The target is the recombination enhancement function protein, a nuclease that cuts DNA.

Target sequence: MRSGWRLSDIMQSIINGNRKDRCYICGRYGSMQEHHMMHGTANRRNAEHYGLKVYLCPRCHHRVHCEPGGELDLELKKLAQAEFERKWGHKEWMKVFQKNYL

Starting binder, an 84-residue minibinder: MTPEEVDRVFRILIKRFEGRRVIARYLRVKRRKQLRLVRRRGSIDINDFDDYIAYLFKYAIEEEGVEPFDEERFDRLFKEVMNQ

Predicted starting complex, target first:
């Protein structure tokens, strides 16, 4: 998440296996960066609101952002949609994010 | 965004930042890589492109090591460039 967001808007991640002390992708322990799984100003706010975020080490976070729409990025977006839809359904996903990844 | 739109944005940014050697280098290298991907796929989602350019600037500015990346300033820059 980019700095400047108010704490009152922070939501716990809904992604199973997400840990603050461990990279979601490579499993390495250390200092982590929060990655919002959906991109764009409105999408980032909604990703925060709905808990669509994971902790990544700096290296993996860079890898995801270096190739938008690449395999790693798309896998995270598909996971975000799947977990979102388990809780709120497909119609709500399309209302909020307006794009289908599954 | 079409490859043509992506290329237009890169060309504007390269011109604007030609005096910032590290940023200009990132822009030129990443322009080639990003255009290859967008041409192969036909298009790129504007939100994904926004994120890509934001992180390009973040990494370049961090490599310069003179100032921290300013997200708000970048958002204004991106909006301005997209309206040209």
């Amino acid at each position: 998440m980019r700095s400047g967001w108010r704490l009152s808007d922070i939501m716990q991640s809904i992604i199973n296996g997400n840990r603050k002390d461990r990279c979601y992708i490579c499993g390495r322990y250390g200092s982590m960066q929060e990655h919002h799984m959906m991109h764009g100003t409105a999408n980032r706010r909604n990703a925060e609101h709905y808990g669509l975020k994971v902790y990544l080490c700096p290296r993996c976070h860079h890898r995801v952002h270096c190739e938008p729409g690449g395999e790693l990025d798309l896998e995270l977006k598909k996971l975000a949609q799947a977990e979102f839809e388990r809780k709120w359904g497909h119609k709500e996903w399309m209302k909020v994010f307006q794009k289908n990844y599954l | 965004m079409t490859p043509e739109e992506v290329d237009r944005v890169f060309r504007i940014l390269i011109k604007r930042f030609e005096g910032r050697r590290v940023i200009a280098r990132y822009l030129r290298v990443k322009r080639r890589k990003q255009l290859r991907l967008v041409r192969r796929r036909g298009s790129i989602d504007i939100n994904d492109f926004d994120d890509y350019i934001a992180y390009l600037f973040k990494y370049a500015i961090e490599e310069e090591g003179v100032e921290p990346f300013d997200e708000e300033r970048f958002d204004r820059l991106f909006k301005e460039v997209m309206n040209q």

The site on the target comprises a loop at His39 and Gly40, a helical stretch bearing Thr41, Arg44 and Arg45, another bearing His61, His62, His65 and Cys66, and a loop through Pro68 and Gly69, along with Asp73, Lys77 and Lys99. Every structure and binding effect described here is computed, and none is measured.

The starting binder engages mainly through its third helix, from Asn47 to Tyr59. Each step makes substitutions in the baseline, the best binder up to that point.

## Step 1: positions 54 and 75

Ala54Leu with Asp75Glu, compared with the starting design, produces much tighter predicted binding. Both original residues lie near target Arg2. Now Leu54, on the third helix, rests against target Arg44, while Glu75, on the fourth, contacts target Thr41 and forms salt bridges with Arg44 and Arg45. Binder Asp50 also engages this patch, although binder Arg41 and Asp48 lose hydrogen bonds. Added packing and charge pairing around the arginines plausibly explain the gain. Both substitutions enter the baseline.

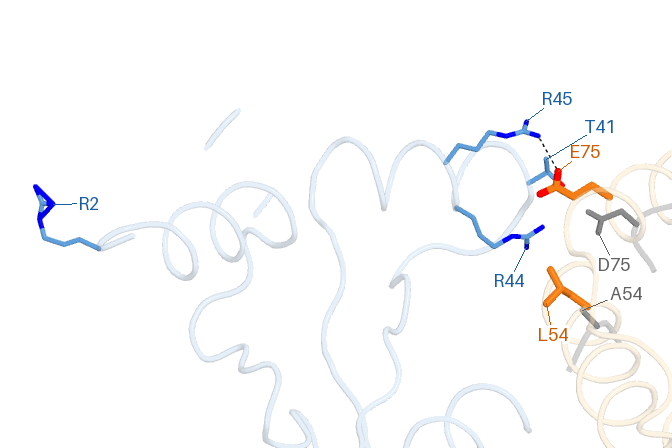
Asp75Glu and Ala54Leu with target Arg2, Thr41, Arg44 and Arg45; old side chains are gray, new ones orange and target residues blue. These views use one predicted model apiece and draw its polar contacts as dashes; only those that persist from model to model count as bonds in the text.

## Step 2: positions 30, 34, 55 and 74

My read of the prediction for Lys30His, Gln34Leu, Tyr55Phe and Phe74Tyr is a probable gain in affinity. Phe55 stays against target His61 and His65, giving up the tyrosine's hydrogen bond to His65. Leu34, on the second helix, grazes target Pro68, which binder Leu37 and Arg41 now also engage. Positions 30 and 74 make no lasting contact before or after. Better coverage of the proline may help, but no substitution can be credited alone. All four carry forward.

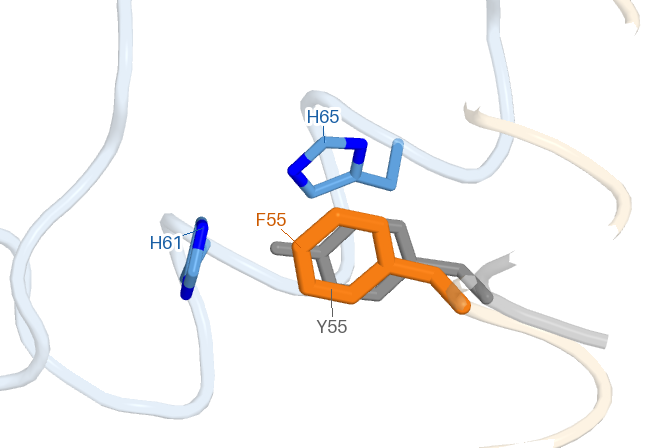
Tyr55Phe beside target His61 and His65.

## Step 3: positions 48, 52, 54 and 75

The sequence containing Asp48Gln, Tyr52Val, Leu54Lys and Glu75Gln is predicted to bind far more loosely, with no reliable placement on the target. In the baseline, Asp48 pairs with target Lys77 and Glu75 with target Arg44 and Arg45, and glutamine has no charge to offer them. Lys54 would also put a positive charge beside target Arg44, while Val52 removes the ring covering target Cys66 and Pro68. The baseline stays.

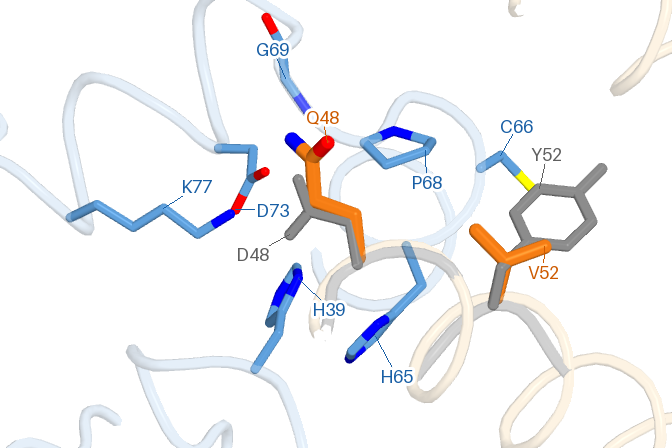
Asp48Gln and Tyr52Val overlaid on the baseline pose, near target His39, Cys66, Pro68 and Lys77.

## Step 4: positions 45, 47, 48 and 51

Basically, Asp45Trp, Asn47Arg, Asp48Trp and Asp51Tyr push predicted binding sharply downward, leaving the pose uncertain. The three aspartates form salt bridges with target Lys99, Lys77 and Arg44, respectively, and Asn47 sits against target His39 and Gly40. Trading those acids for bulky rings and adding an arginine probably suits this positively charged surface poorly. None is kept.

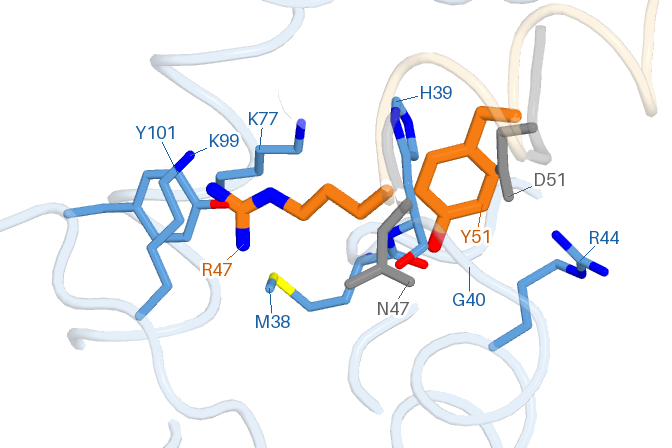
Asp51Tyr and Asn47Arg overlaid on the baseline pose, near target His39, Gly40 and Arg44.

## Step 5: positions 34, 48, 52 and 75

Combining Leu34Phe, Asp48His, Tyr52Phe and Glu75Gln is likely a major setback, and no dependable complex is modelled. The changes at 34 and 52, both near target Pro68, are fairly conservative. I suspect the loss of the acids at 48 and 75, as in step 3, though neither is tested alone. The baseline holds.

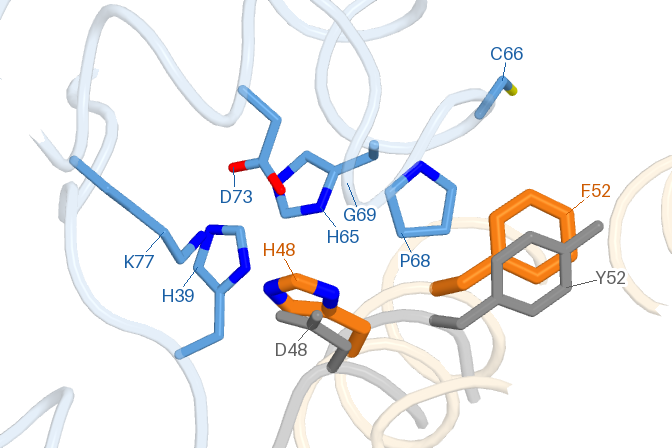
Asp48His and Tyr52Phe near target His39, Cys66, Pro68 and Lys77.

## Step 6: positions 34, 41, 71 and 75

Against the baseline, Leu34Phe, Arg41Trp, Glu71Trp and Glu75Arg produce much looser predicted binding, without a trustworthy pose. Binder Glu71 and Glu75 both pair with target Arg44, so removing one charge and reversing the other could turn attraction into repulsion. Trp41 also replaces an arginine that hydrogen-bonds to the backbone of target Pro68. The set is dropped.

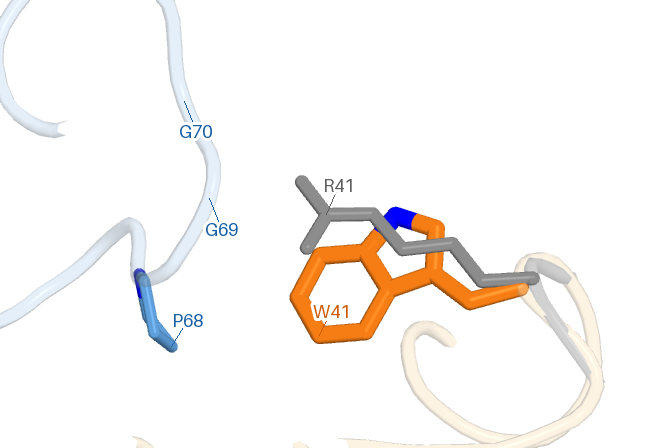
Arg41Trp overlaid on the baseline pose, beside target Pro68, Gly69 and Gly70.

## Step 7: positions 51, 53, 54 and 55

For Asp51Asn, Ile53Leu, Leu54Tyr and Phe55Tyr, the prediction points to a large loss in affinity. Asp51 ties target Gly40 and Arg44 to the binder through a backbone hydrogen bond and a salt bridge. Neutral Asn51 loses both, contacting target His39 and hydrogen-bonding to His65. The tyrosines keep their predecessors' partners, and position 53 stays out of contact. Binder Asn47 and Glu75 also lose links to target Gly40 and Arg44, suggesting a wider loosening. Nothing carries forward.

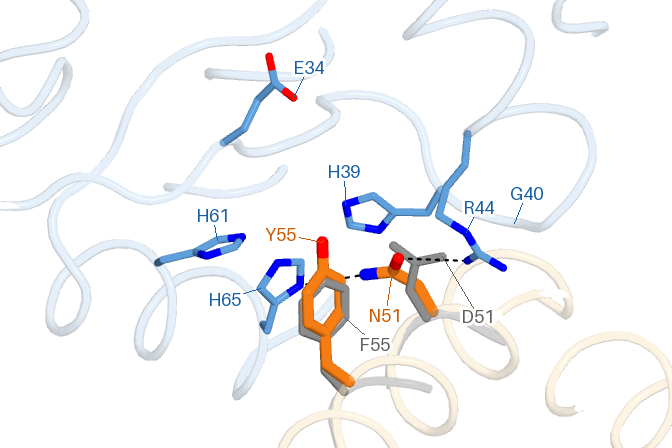
Asp51Asn and Phe55Tyr with target His39, Gly40, Arg44, His61 and His65.

## Step 8: positions 51, 52, 59 and 75

With Asp51Tyr, Tyr52Val, Tyr59Gln and Glu75Asp, the binder is expected to hold the target far more loosely. Tyr51 lies against target His35, His39 and His65 but gives up Gly40 and Arg44. Val52 keeps target Pro68 and loses Cys66, and Gln59 leaves target His62. Asp75 retains the glutamate's contacts, so the other three are likelier causes. The baseline is unchanged.

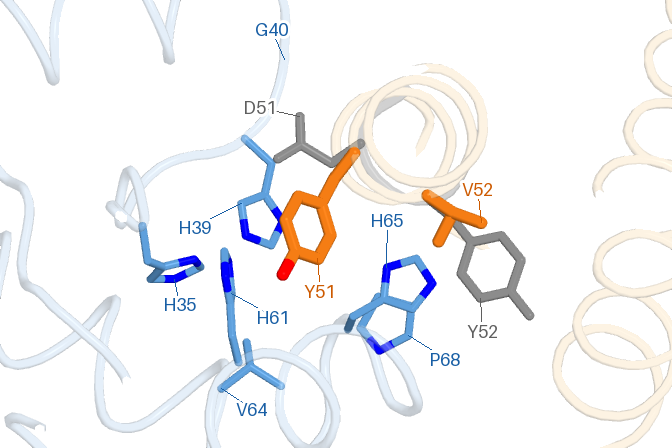
Asp51Tyr and Tyr52Val with target His35, His39, His65 and Pro68.

## Step 9: positions 47, 51, 52 and 59

Together, Asn47Tyr, Asp51Gln, Tyr52Phe and Tyr59Phe drive computed binding steeply downward, and the binder's placement becomes doubtful. Positions 52 and 59 keep their rings. More suspect are Gln51, which cannot form the salt bridge to target Arg44, and Tyr47, which may crowd target His39 and Gly40. These are set aside.

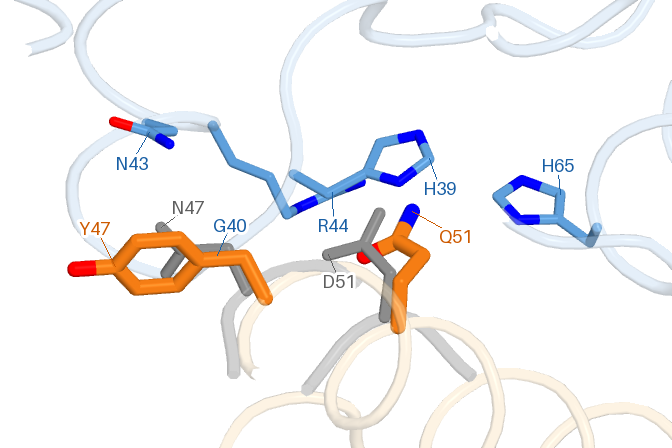
Asp51Gln and Asn47Tyr near target His39, Gly40, Arg44 and His65.

## Step 10: positions 37, 48, 50 and 75

The combination of Leu37Val, Asp48His, Asp50Trp and Glu75Gln is likely a severe setback, with no credible pose predicted. Binder Asp50 hydrogen-bonds to the backbone and side chain of target Thr41 and pairs with Arg44, an arrangement tryptophan is unlikely to reproduce. The acids at 48 and 75 go too, and Val37 has less reach toward target Pro68. The baseline stands.

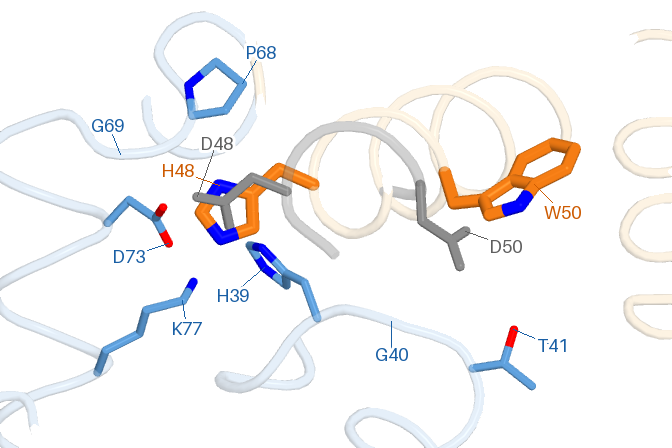
Asp48His and Asp50Trp near target His39, Gly40, Thr41 and Lys77.

## Step 11: positions 30, 51, 54 and 55

His30Tyr, Asp51Asn, Leu54Tyr and Phe55Tyr give much looser predicted binding than the baseline. Tyr30 gains only a glancing contact with target His62 and Cys66, while Asn51 retains just target His39. As in step 7, binder Asn47 and Glu75 lose links to target Gly40 and Arg44. That implicates the three substitutions the steps share, without separating them. None is adopted.

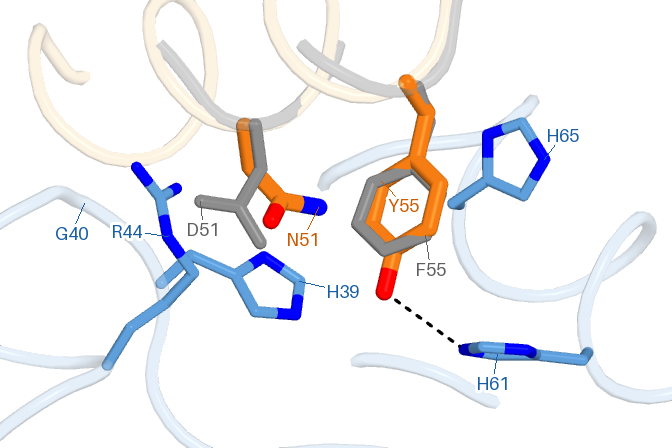
Asp51Asn and Phe55Tyr beside target His39, Gly40, Arg44, His61 and His65.

## Step 12: positions 37 and 47

I read the prediction for Leu37Tyr and Asn47Ile as a probable large loss in affinity, with the pose unresolved. Tyr37 may be too bulky against target Pro68. Asn47 hydrogen-bonds to target Gly40 backbone to backbone, which isoleucine could also do, but its branched side chain might hinder that close approach. Neither is kept.

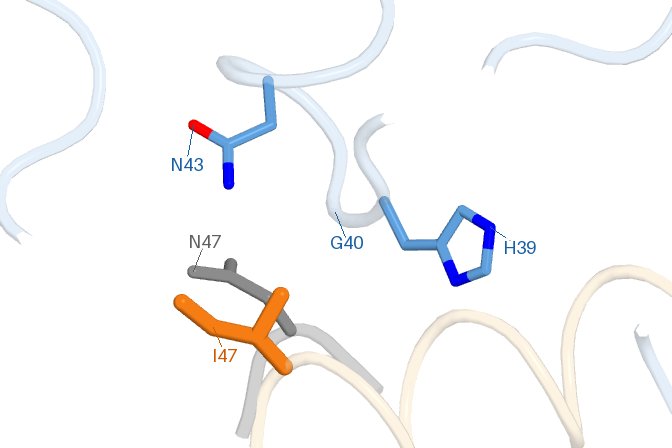
Asn47Ile near target His39, Gly40 and Asn43.

## Step 13: positions 37 and 50

The sequence carrying Leu37Met and Asp50Lys is modelled as binding far more loosely, with no convincing fit. Methionine is a mild replacement for the leucine against target Pro68. The charge reversal looks more damaging, since Lys50 would face target Arg44 and could not accept hydrogen bonds from target Thr41. The baseline remains.

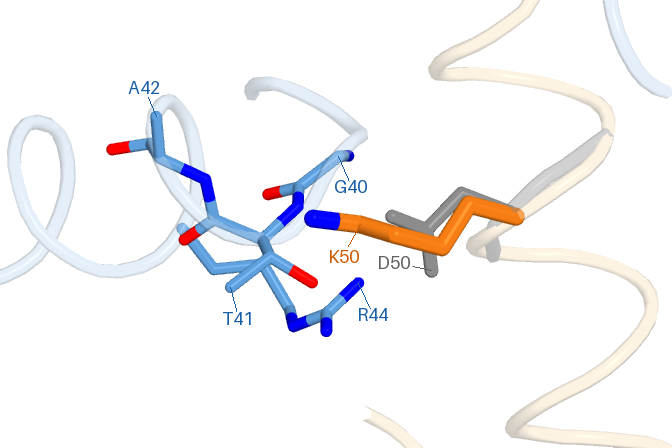
Asp50Lys overlaid on the baseline pose, near target Gly40, Thr41 and Arg44.

## Step 14: positions 41 and 59

Arg41Trp and Tyr59Asn push expected binding well downward. Trp41 lies against target Pro68 but loses the arginine's backbone hydrogen bond and its contact with Gly69, and binder Leu37 comes off the proline. Asn59 only brushes target His62, although binder Phe55 now reaches it. Either weakened site could account for the drop, and both substitutions are discarded.

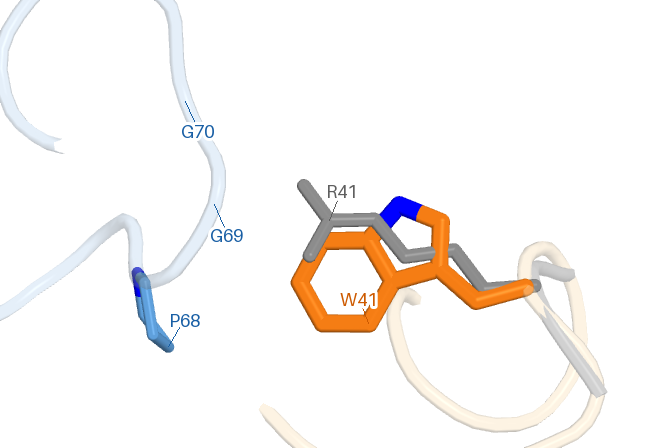
Arg41Trp beside target Pro68, Gly69 and Gly70.

## Step 15: positions 59 and 66

Tyr59Trp with Val66Thr is likely an improvement in predicted binding. Where the tyrosine contacts only target His62, the larger tryptophan ring also covers His65 and Cys66. Binder position 66, in a loop, has no lasting target contact either way, so the tryptophan is the probable source, though it is not isolated. Both join the baseline.

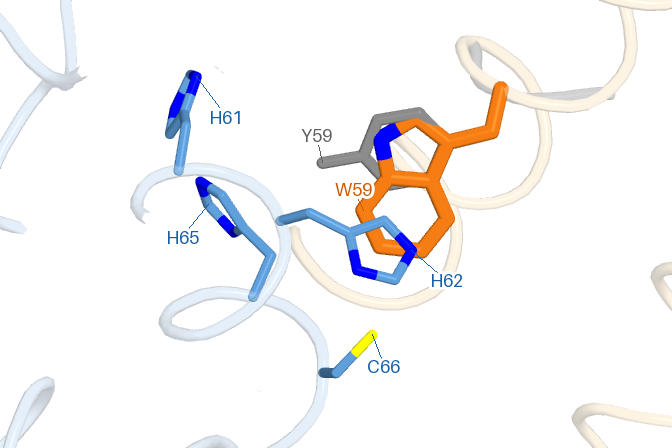
Tyr59Trp with target His61, His62, His65 and Cys66.

## Step 16: positions 52 and 55

Relative to the updated baseline, Tyr52Val and Phe55Tyr produce looser predicted binding. Val52 again keeps target Pro68 but loses Cys66, while Tyr55 stays against target His61 and His65. Binder Asp51 gains a hydrogen bond to target His65 but loses the one to Gly40, along with packing against Arg44 and His65. The smaller side chain or the added hydroxyl may unsettle the helix's seating. Neither carries forward.

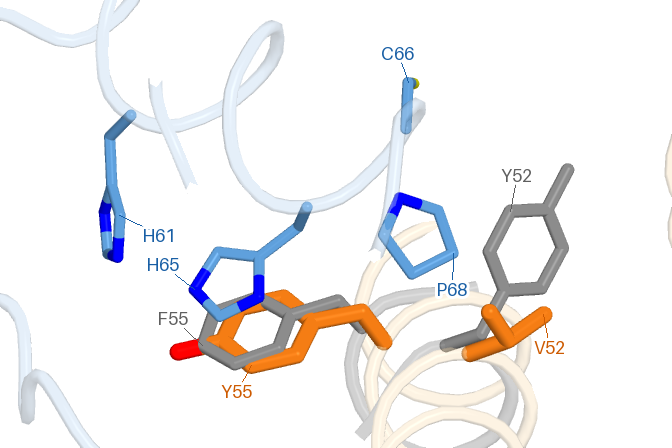
Phe55Tyr and Tyr52Val with target His61, His65, Cys66 and Pro68.

## What the target wants

The best design is the one from step 15, which also carries the substitutions from steps 1 and 2. It is predicted to bind far better than the start, with a confidently modelled interface.

Final binder: MTPEEVDRVFRILIKRFEGRRVIARYLRVHRRKLLRLVRRRGSIDINDFDDYILFLFKWAIEEEGTEPFDEERYERLFKEVMNQ

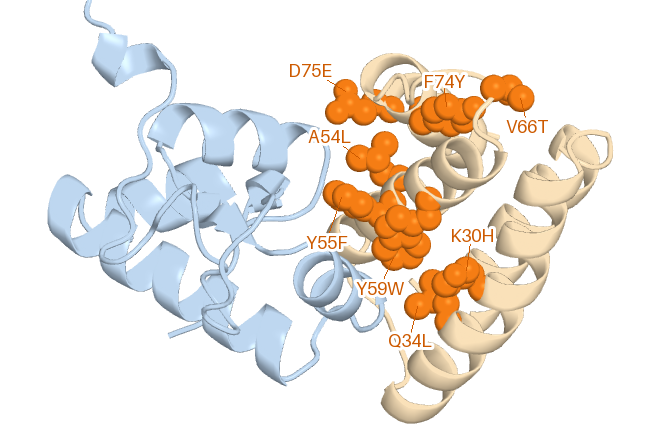
The final complex, with the target pale blue, the binder pale orange and side chains that differ from the start as orange spheres.

The predictions favor acids facing the target's positive charges. Binder Asp50, Asp51, Glu71 and Glu75 surround target Arg44, with Glu75 also reaching Arg45 and Leu54 adding nonpolar contact. Binder Asp45 and Asp48 pair with target Lys99 and Lys77, the latter despite nearby target Asp73.

They also favor aromatic coverage of the target's histidine-rich helix, with binder Tyr52 over Cys66 and Pro68, Phe55 against His61 and His65, and Trp59 across His62, His65 and Cys66. At the target's loops, compact binder Asn47 fits beside Gly40, and binder Arg41 hydrogen-bonds to the backbone of Pro68 and Gly69.

Avoid neutralizing or reversing the acids, putting bulky or branched residues at binder position 47, replacing Arg41 with tryptophan, or shrinking the rings at 52 and 59. Because every step combines substitutions, these preferences are inferred from groups of changes.